# Designing a minibinder against a YdeI/OmpD-associated family protein

The target was a YdeI/OmpD-associated family protein from Actinomycetes, possibly a single domain of it.

Target sequence: VAVARESGMWTLMDDVEDCVVPDDLAAAFDRFPGARDHWESWSASAQKLILTWIVLAKRPETRATRVTTTAEKAARGEKSQ

Starting minibinder sequence: MSLEEKAERQYEIYKELAKKYDDPEIKYMLELVADTFKDMIEIIKKKGDKVNKEAAENAMRTLNEMVMEVIEEDED

Predicted structure:
């Protein structure tokens, strides 16, 4: 019981499973018009995948790049239609 | 190869690849990639000719690049 509750990793993976958008990704969506709407149209599996990809970044610089890439590509997906 | 067939092949590849890894976070990611392709297959079946093929192919390439980046980082 105590082991299950002590890790910040558990909190991050619970947020991923619930498709909770972290603050840095939410801010990136605001910088790229249409990105949030496109993101919200994606399947839960796709959202979880991208959140996991972001969470698994070992370096802060890598995480920042993954966040920006996600928002940029989400915005461009809307334009492709 | 049709867009549907490409997505089906990617689904199978990633399902098998997930079995290859012991790291639970990598396995979870690979299983999510496979699930994403499964969802894509259903969208392609539902939309048929209305599917944006360029966007779908870009999405598939993006998913592969994401996986390869994580795997290459882990192998270091």

All structures and changes in binding described here came from prediction, not measurement.

## Binder helices 2 and 3

The first candidate carried the binder swaps N52D and E73D and was predicted to impair binding. It added a negative charge to a loop and shortened an acidic side chain in helix 3. Neither it nor the starting design could be placed reliably on the target, so contacts offered no explanation. The starting design remained the running best.

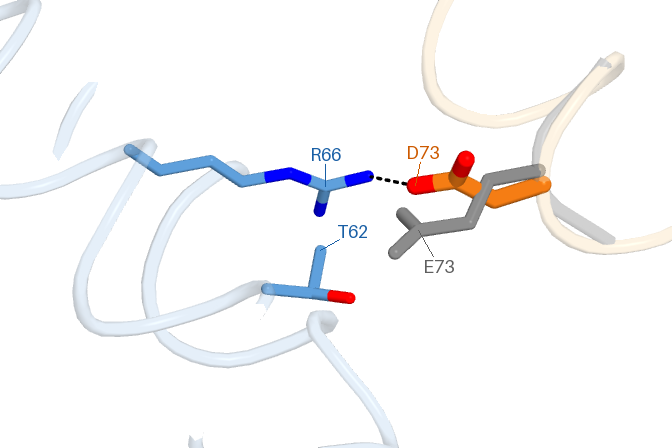
E73D near target T62 and R66, with the old binder overlaid on the new pose, the old side chain gray, the new one orange and target residues blue. These views use one predicted model apiece and draw its polar contacts as dashes; only those that persist from model to model count as bonds in the text.

T36L with E73H was also predicted to impair binding. Leucine removed a hydroxyl from helix 2, and histidine replaced the helix 3 acid with a mostly neutral ring. The binder's position stayed uncertain.

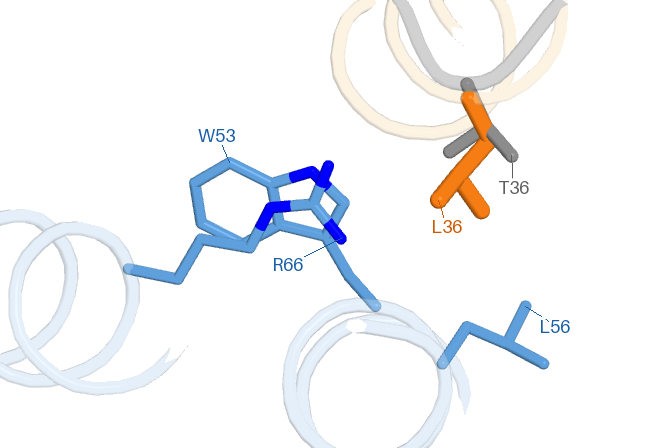
T36L beside target W53, L56 and R66, with the old binder overlaid.

Pairing T36M with D74W impaired predicted binding. Both swaps traded small polar side chains for larger, hydrophobic ones, but the added nonpolar surface produced no dependable interface.

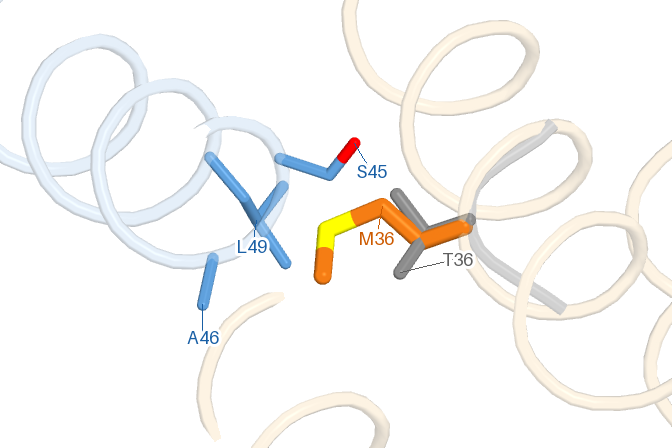
T36M beside target S45, A46 and L49, with the old binder overlaid.

For L32F and E69L, the prediction was weaker binding. Helix 2 gained an aromatic ring and helix 3 lost a charge, with no trustworthy contacts to show which mattered.

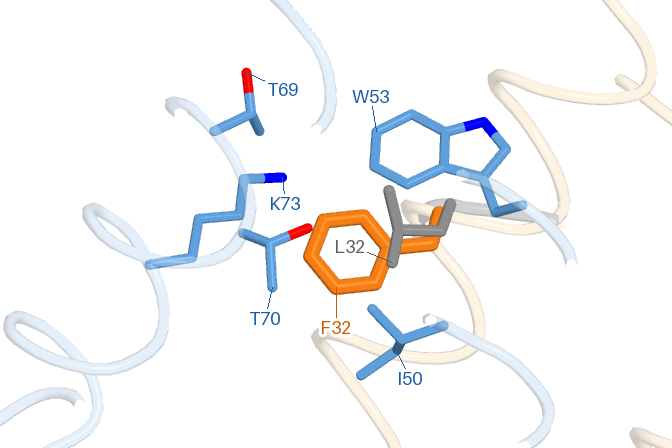
L32F among target I50, W53, T69, T70 and K73, with the old binder overlaid.

## The middle and end of binder helix 3

T62V and E73L together were predicted to impair binding. Both made helix 3 greasier, removing a hydroxyl and a carboxylate, yet the binder still had no defined site.

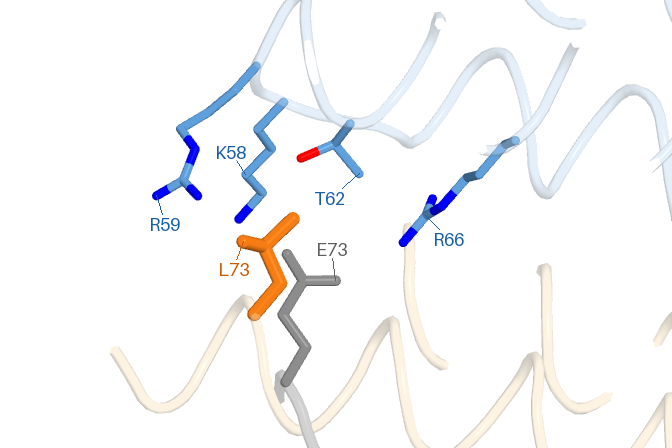
E73L near target K58, R59, T62 and R66.

The candidate with L32I and T62D was expected to bind less well than the running best. Isoleucine moved a branch closer to the backbone of helix 2, while aspartate added charge to helix 3. The docking was too uncertain to interpret.

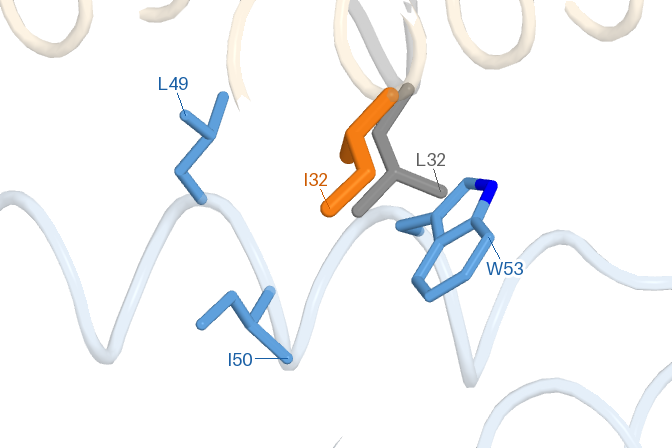
L32I near target L49, I50 and W53, with the old binder overlaid.

D39Y with M66V lowered predicted binding. An acid in helix 2 became aromatic, and a long, flexible side chain in helix 3 became short and branched. Again, no credible complex emerged.

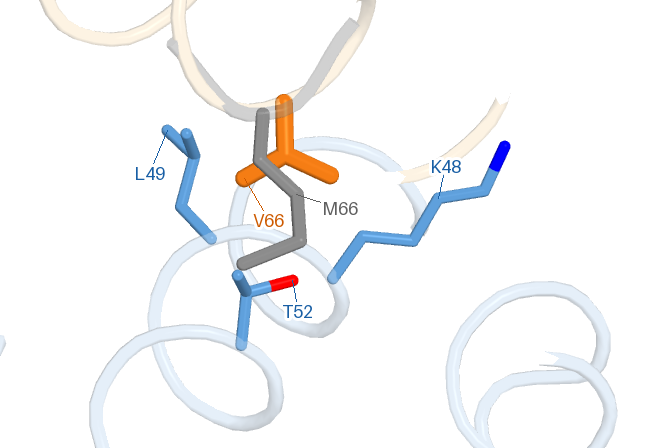
M66V near target K48, L49 and T52, with the old binder overlaid.

Combining V70I and E73R was predicted to impair binding. These swaps slightly enlarged a hydrophobic side chain and reversed a charge about a helical turn away, leaving the placement unresolved.

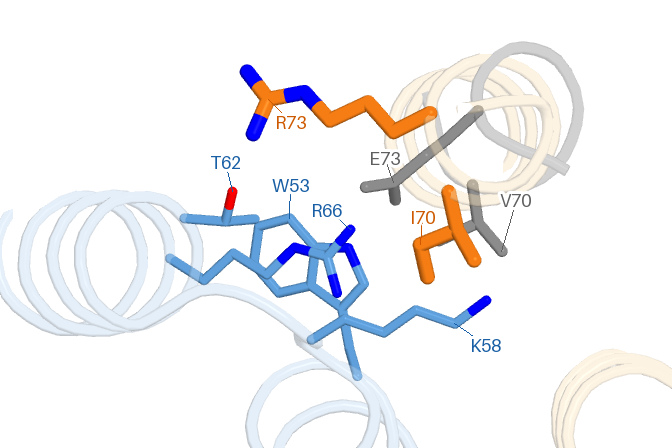
V70I and E73R with target W53, K58, T62 and R66.

## Both ends of binder helix 2 and the neighboring helix

Y28Q and V70E impaired binding in the prediction. They replaced an aromatic ring in helix 2 and a nonpolar side chain in helix 3 with polar groups. Any partners on the target remained unknown.

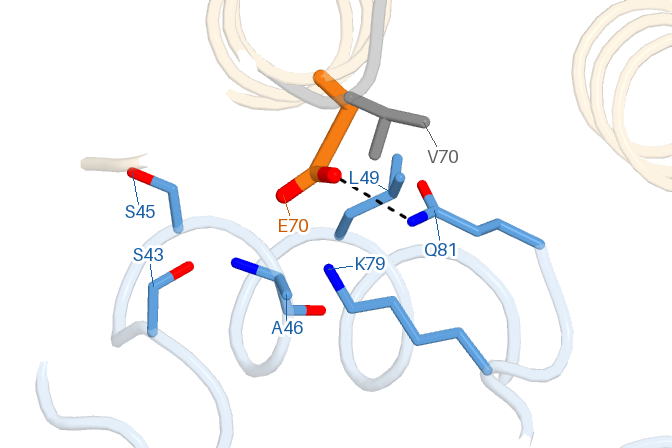
V70E near target S43, S45, A46, L49, K79 and Q81, with the old binder overlaid.

With E25A and D74E, binding was again predicted to suffer. One acid disappeared from the start of helix 2 and another lengthened at the end of helix 3, without settling the binder anywhere.

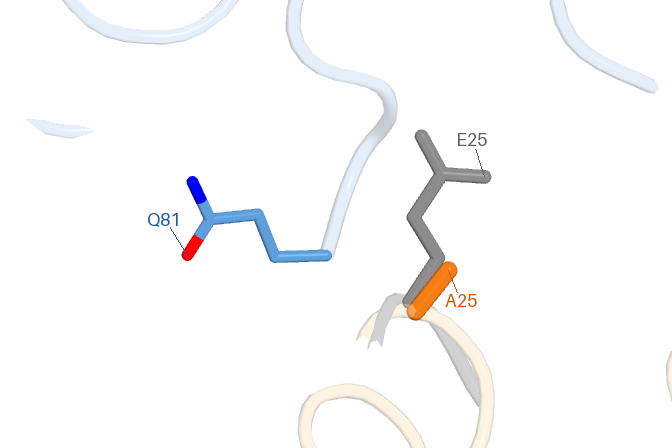
E25A near target Q81, with the old binder overlaid.

Y28R plus E69Y was predicted to impair binding. The pair shifted the binder toward positive charge, but gave no reliable geometry to explain the decline.

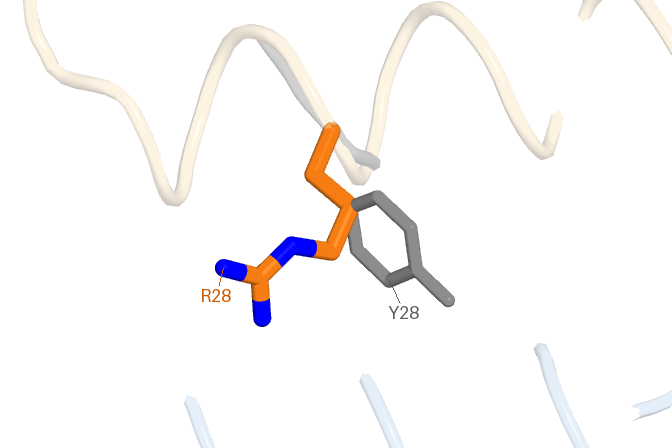
Y28R with the old binder overlaid and no target residue close enough to draw.

I43K with L63I was predicted to improve binding, and this candidate became the running best. The binder now adopted a credible position, with I63 in helix 3 grazing target L49 and K43 in helix 2 making no consistent contact. So little direct contact hardly explained the gain. The swaps may have adjusted how the helices sat together, or lysine may have removed a competing sticky patch, but neither was tested alone.

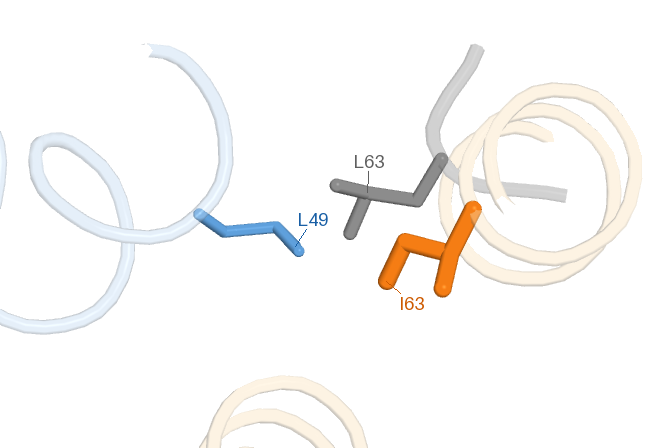
L63I beside target L49.

## Around target L49, W53, L56 and K58

E69D and D74Y left predicted binding essentially unchanged and were not kept. Binder E69 had hydrogen-bonded to target W53 and formed a salt bridge with target R66, and the shorter aspartate retained only the bridge. Tyrosine at binder position 74 gave up the salt bridge to target K58 but preserved a backbone hydrogen bond with it. The lost interactions may have been dispensable, or the swaps may have offset each other.

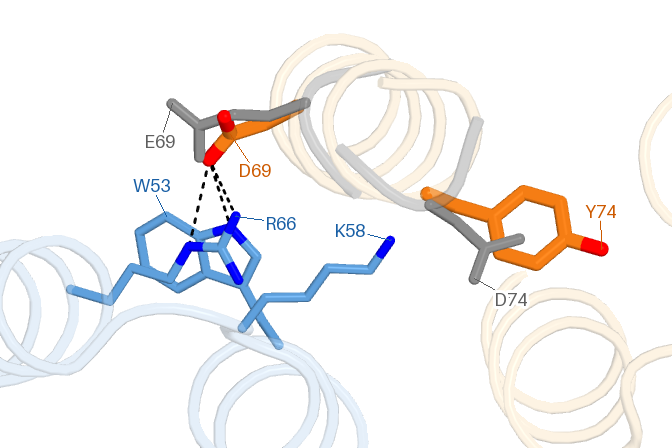
E69D and D74Y with target W53, K58 and R66.

P24L with V70A was predicted to impair binding severely. Binder P24 in helix 2 had no regular partner on the target, whereas V70 had rested against target L56. After the swaps, the binder could no longer be placed reliably. Alanine plausibly left that hydrophobic contact unfilled, although losing the rigid proline could also have altered the start of helix 2.

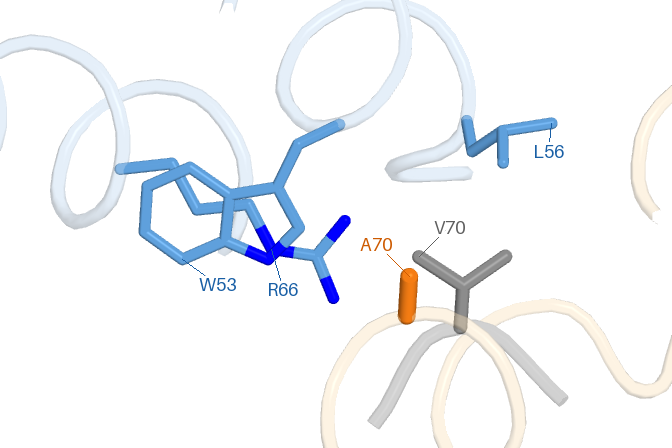
V70A near target W53, L56 and R66.

Predicted binding also fell with I63V and V70H, and the docking again became uncertain. Valine shortened the binder side chain that had brushed target L49, while histidine put a polar ring where V70 had met target L56. Either change could have disturbed the close fit of these nonpolar surfaces.

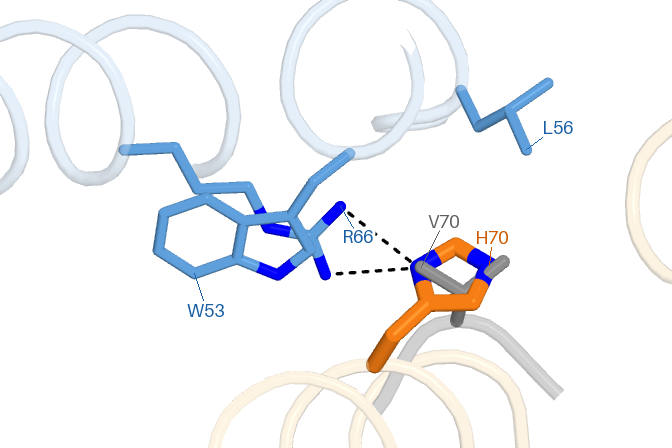
V70H near target W53, L56 and R66.

V33A and T62S were predicted to improve binding greatly, giving a new running best. Binder V33 had pressed against target L49, which alanine only skimmed, and position 62 remained in faint contact with target K73. Elsewhere, binder M29 gained contact with target L49 and W53, and binder T36 formed a hydrogen bond to target S45. Smaller side chains may have let helix 2 settle more comfortably, though the credit belonged to the pair.

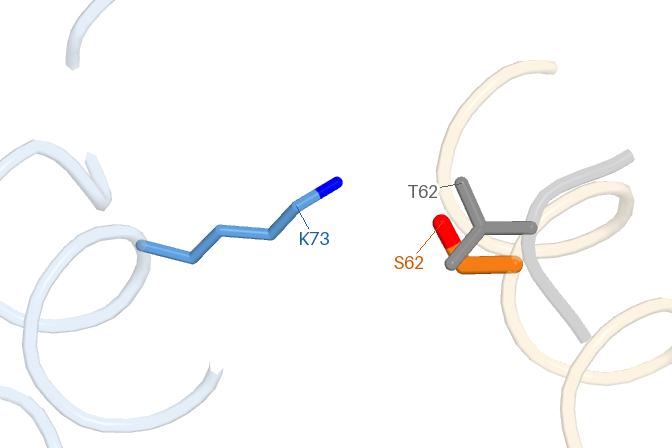
T62S beside target K73.

## The binder's helix ends and target K58 and R66

For E69P with E73M, the prediction was a large impairment of binding. Both binder glutamates had formed salt bridges with target R66. E69 had also hydrogen-bonded to target W53, while E73 had lain against target K58 and hydrogen-bonded to its backbone. Neither replacement held a lasting contact. Binder V70 also lost target W53 and L56, despite a new backbone hydrogen bond between binder M66 and target W53. Removing the acids from this basic patch was probably costly, and proline may also have distorted helix 3.

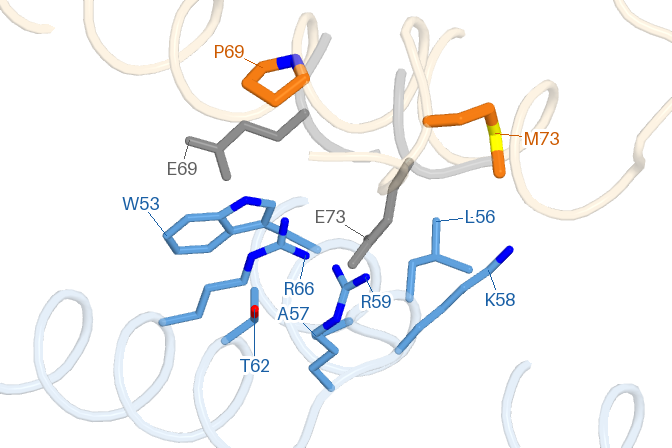
E69P and E73M with target W53, L56, A57, K58, R59, T62 and R66.

N52D combined with D74Y was predicted to improve binding and became the running best. Binder loop position 52 made no persistent target contact before or after, and Y74 replaced the salt bridge to target K58 with a glancing touch. Binder K43 now lay against target Q81 and hydrogen-bonded to its backbone. Meanwhile, binder M29 lost target L49 and W53, and binder E73 lost its hydrogen bond to the target K58 backbone.

This mixed exchange did not clearly explain the gain. Both swaps had appeared earlier, with other partners and on other backgrounds, without a predicted benefit, so their value may have depended on context.

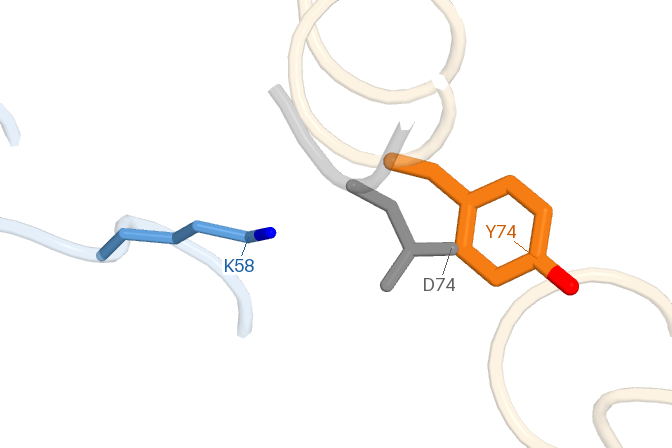
D74Y beside target K58.

M29Q with E75G was predicted to impair binding sharply and was dropped. Glutamine kept methionine's contact with target T52, and binder position 75 had no stable partner in either form. Farther away, binder T36 lost its hydrogen bond to target S45, binder K43 lost its bond to the target Q81 backbone, and binder E73 no longer rested on target K58. New contacts of binder T36 with target L49 and binder Y74 with target L56 apparently did not compensate. A more polar residue 29 or a glycine-loosened helix end may have shifted the binder.

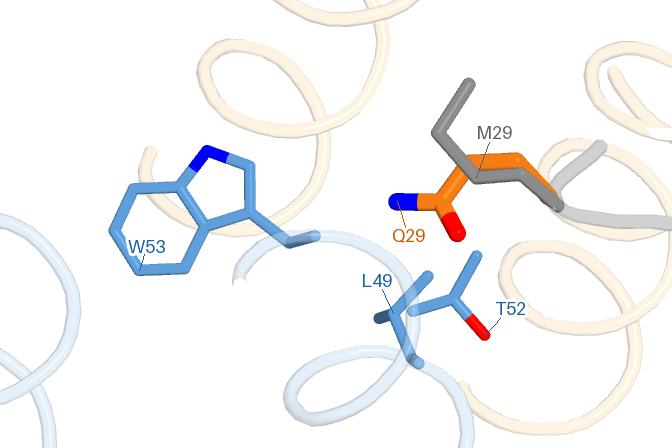
M29Q with target L49, T52 and W53.

## What the target wants from a binder

The best design overall carried V33A, I43K, N52D, T62S, L63I and D74Y. It was predicted to bind far better than the starting design, through a confidently modelled interface.

Final sequence: MSLEEKAERQYEIYKELAKKYDDPEIKYMLELAADTFKDMIEKIKKKGDKVDKEAAENAMRSINEMVMEVIEEYED

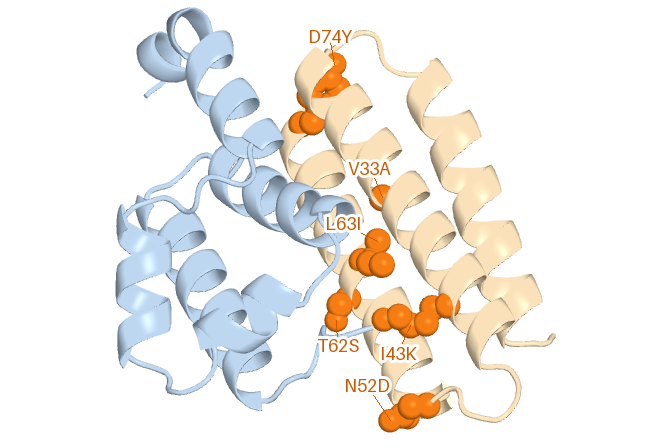
The final complex, with the target pale blue, the binder pale orange and side chains that differ from the start as orange spheres.

The predictions favored a nonpolar center built from two binder helices. Binder L32, A33, I63 and M66 surrounded target L49, with M66 also reaching target I50 and W53. Binder V70 covered target W53 and L56, and binder M29 met target T52. Fit seemed to matter more than bulk, since the largest gain came from jointly shrinking positions 33 and 62.

Around that center, the favored design placed acids at binder positions 69 and 73 against target R66, with E69 also hydrogen-bonding to target W53. An acid at position 74 appeared unnecessary. Along helix 2, the hydroxyl-bearing T36 hydrogen-bonded to target S45, the acidic D39 to target S43 and S45, and the long, basic K43 to the target Q81 backbone. Binder Y28 laid its ring against target M13 and V16 and hydrogen-bonded to target E17, while binder E25 rested on target M9 and L56.

Because all swaps came in pairs, the cautions remained inferences. The predictions argued against shrinking binder V70 or making it polar, removing both acids facing target R66, and combining a polar residue 29 with glycine at the end of helix 3.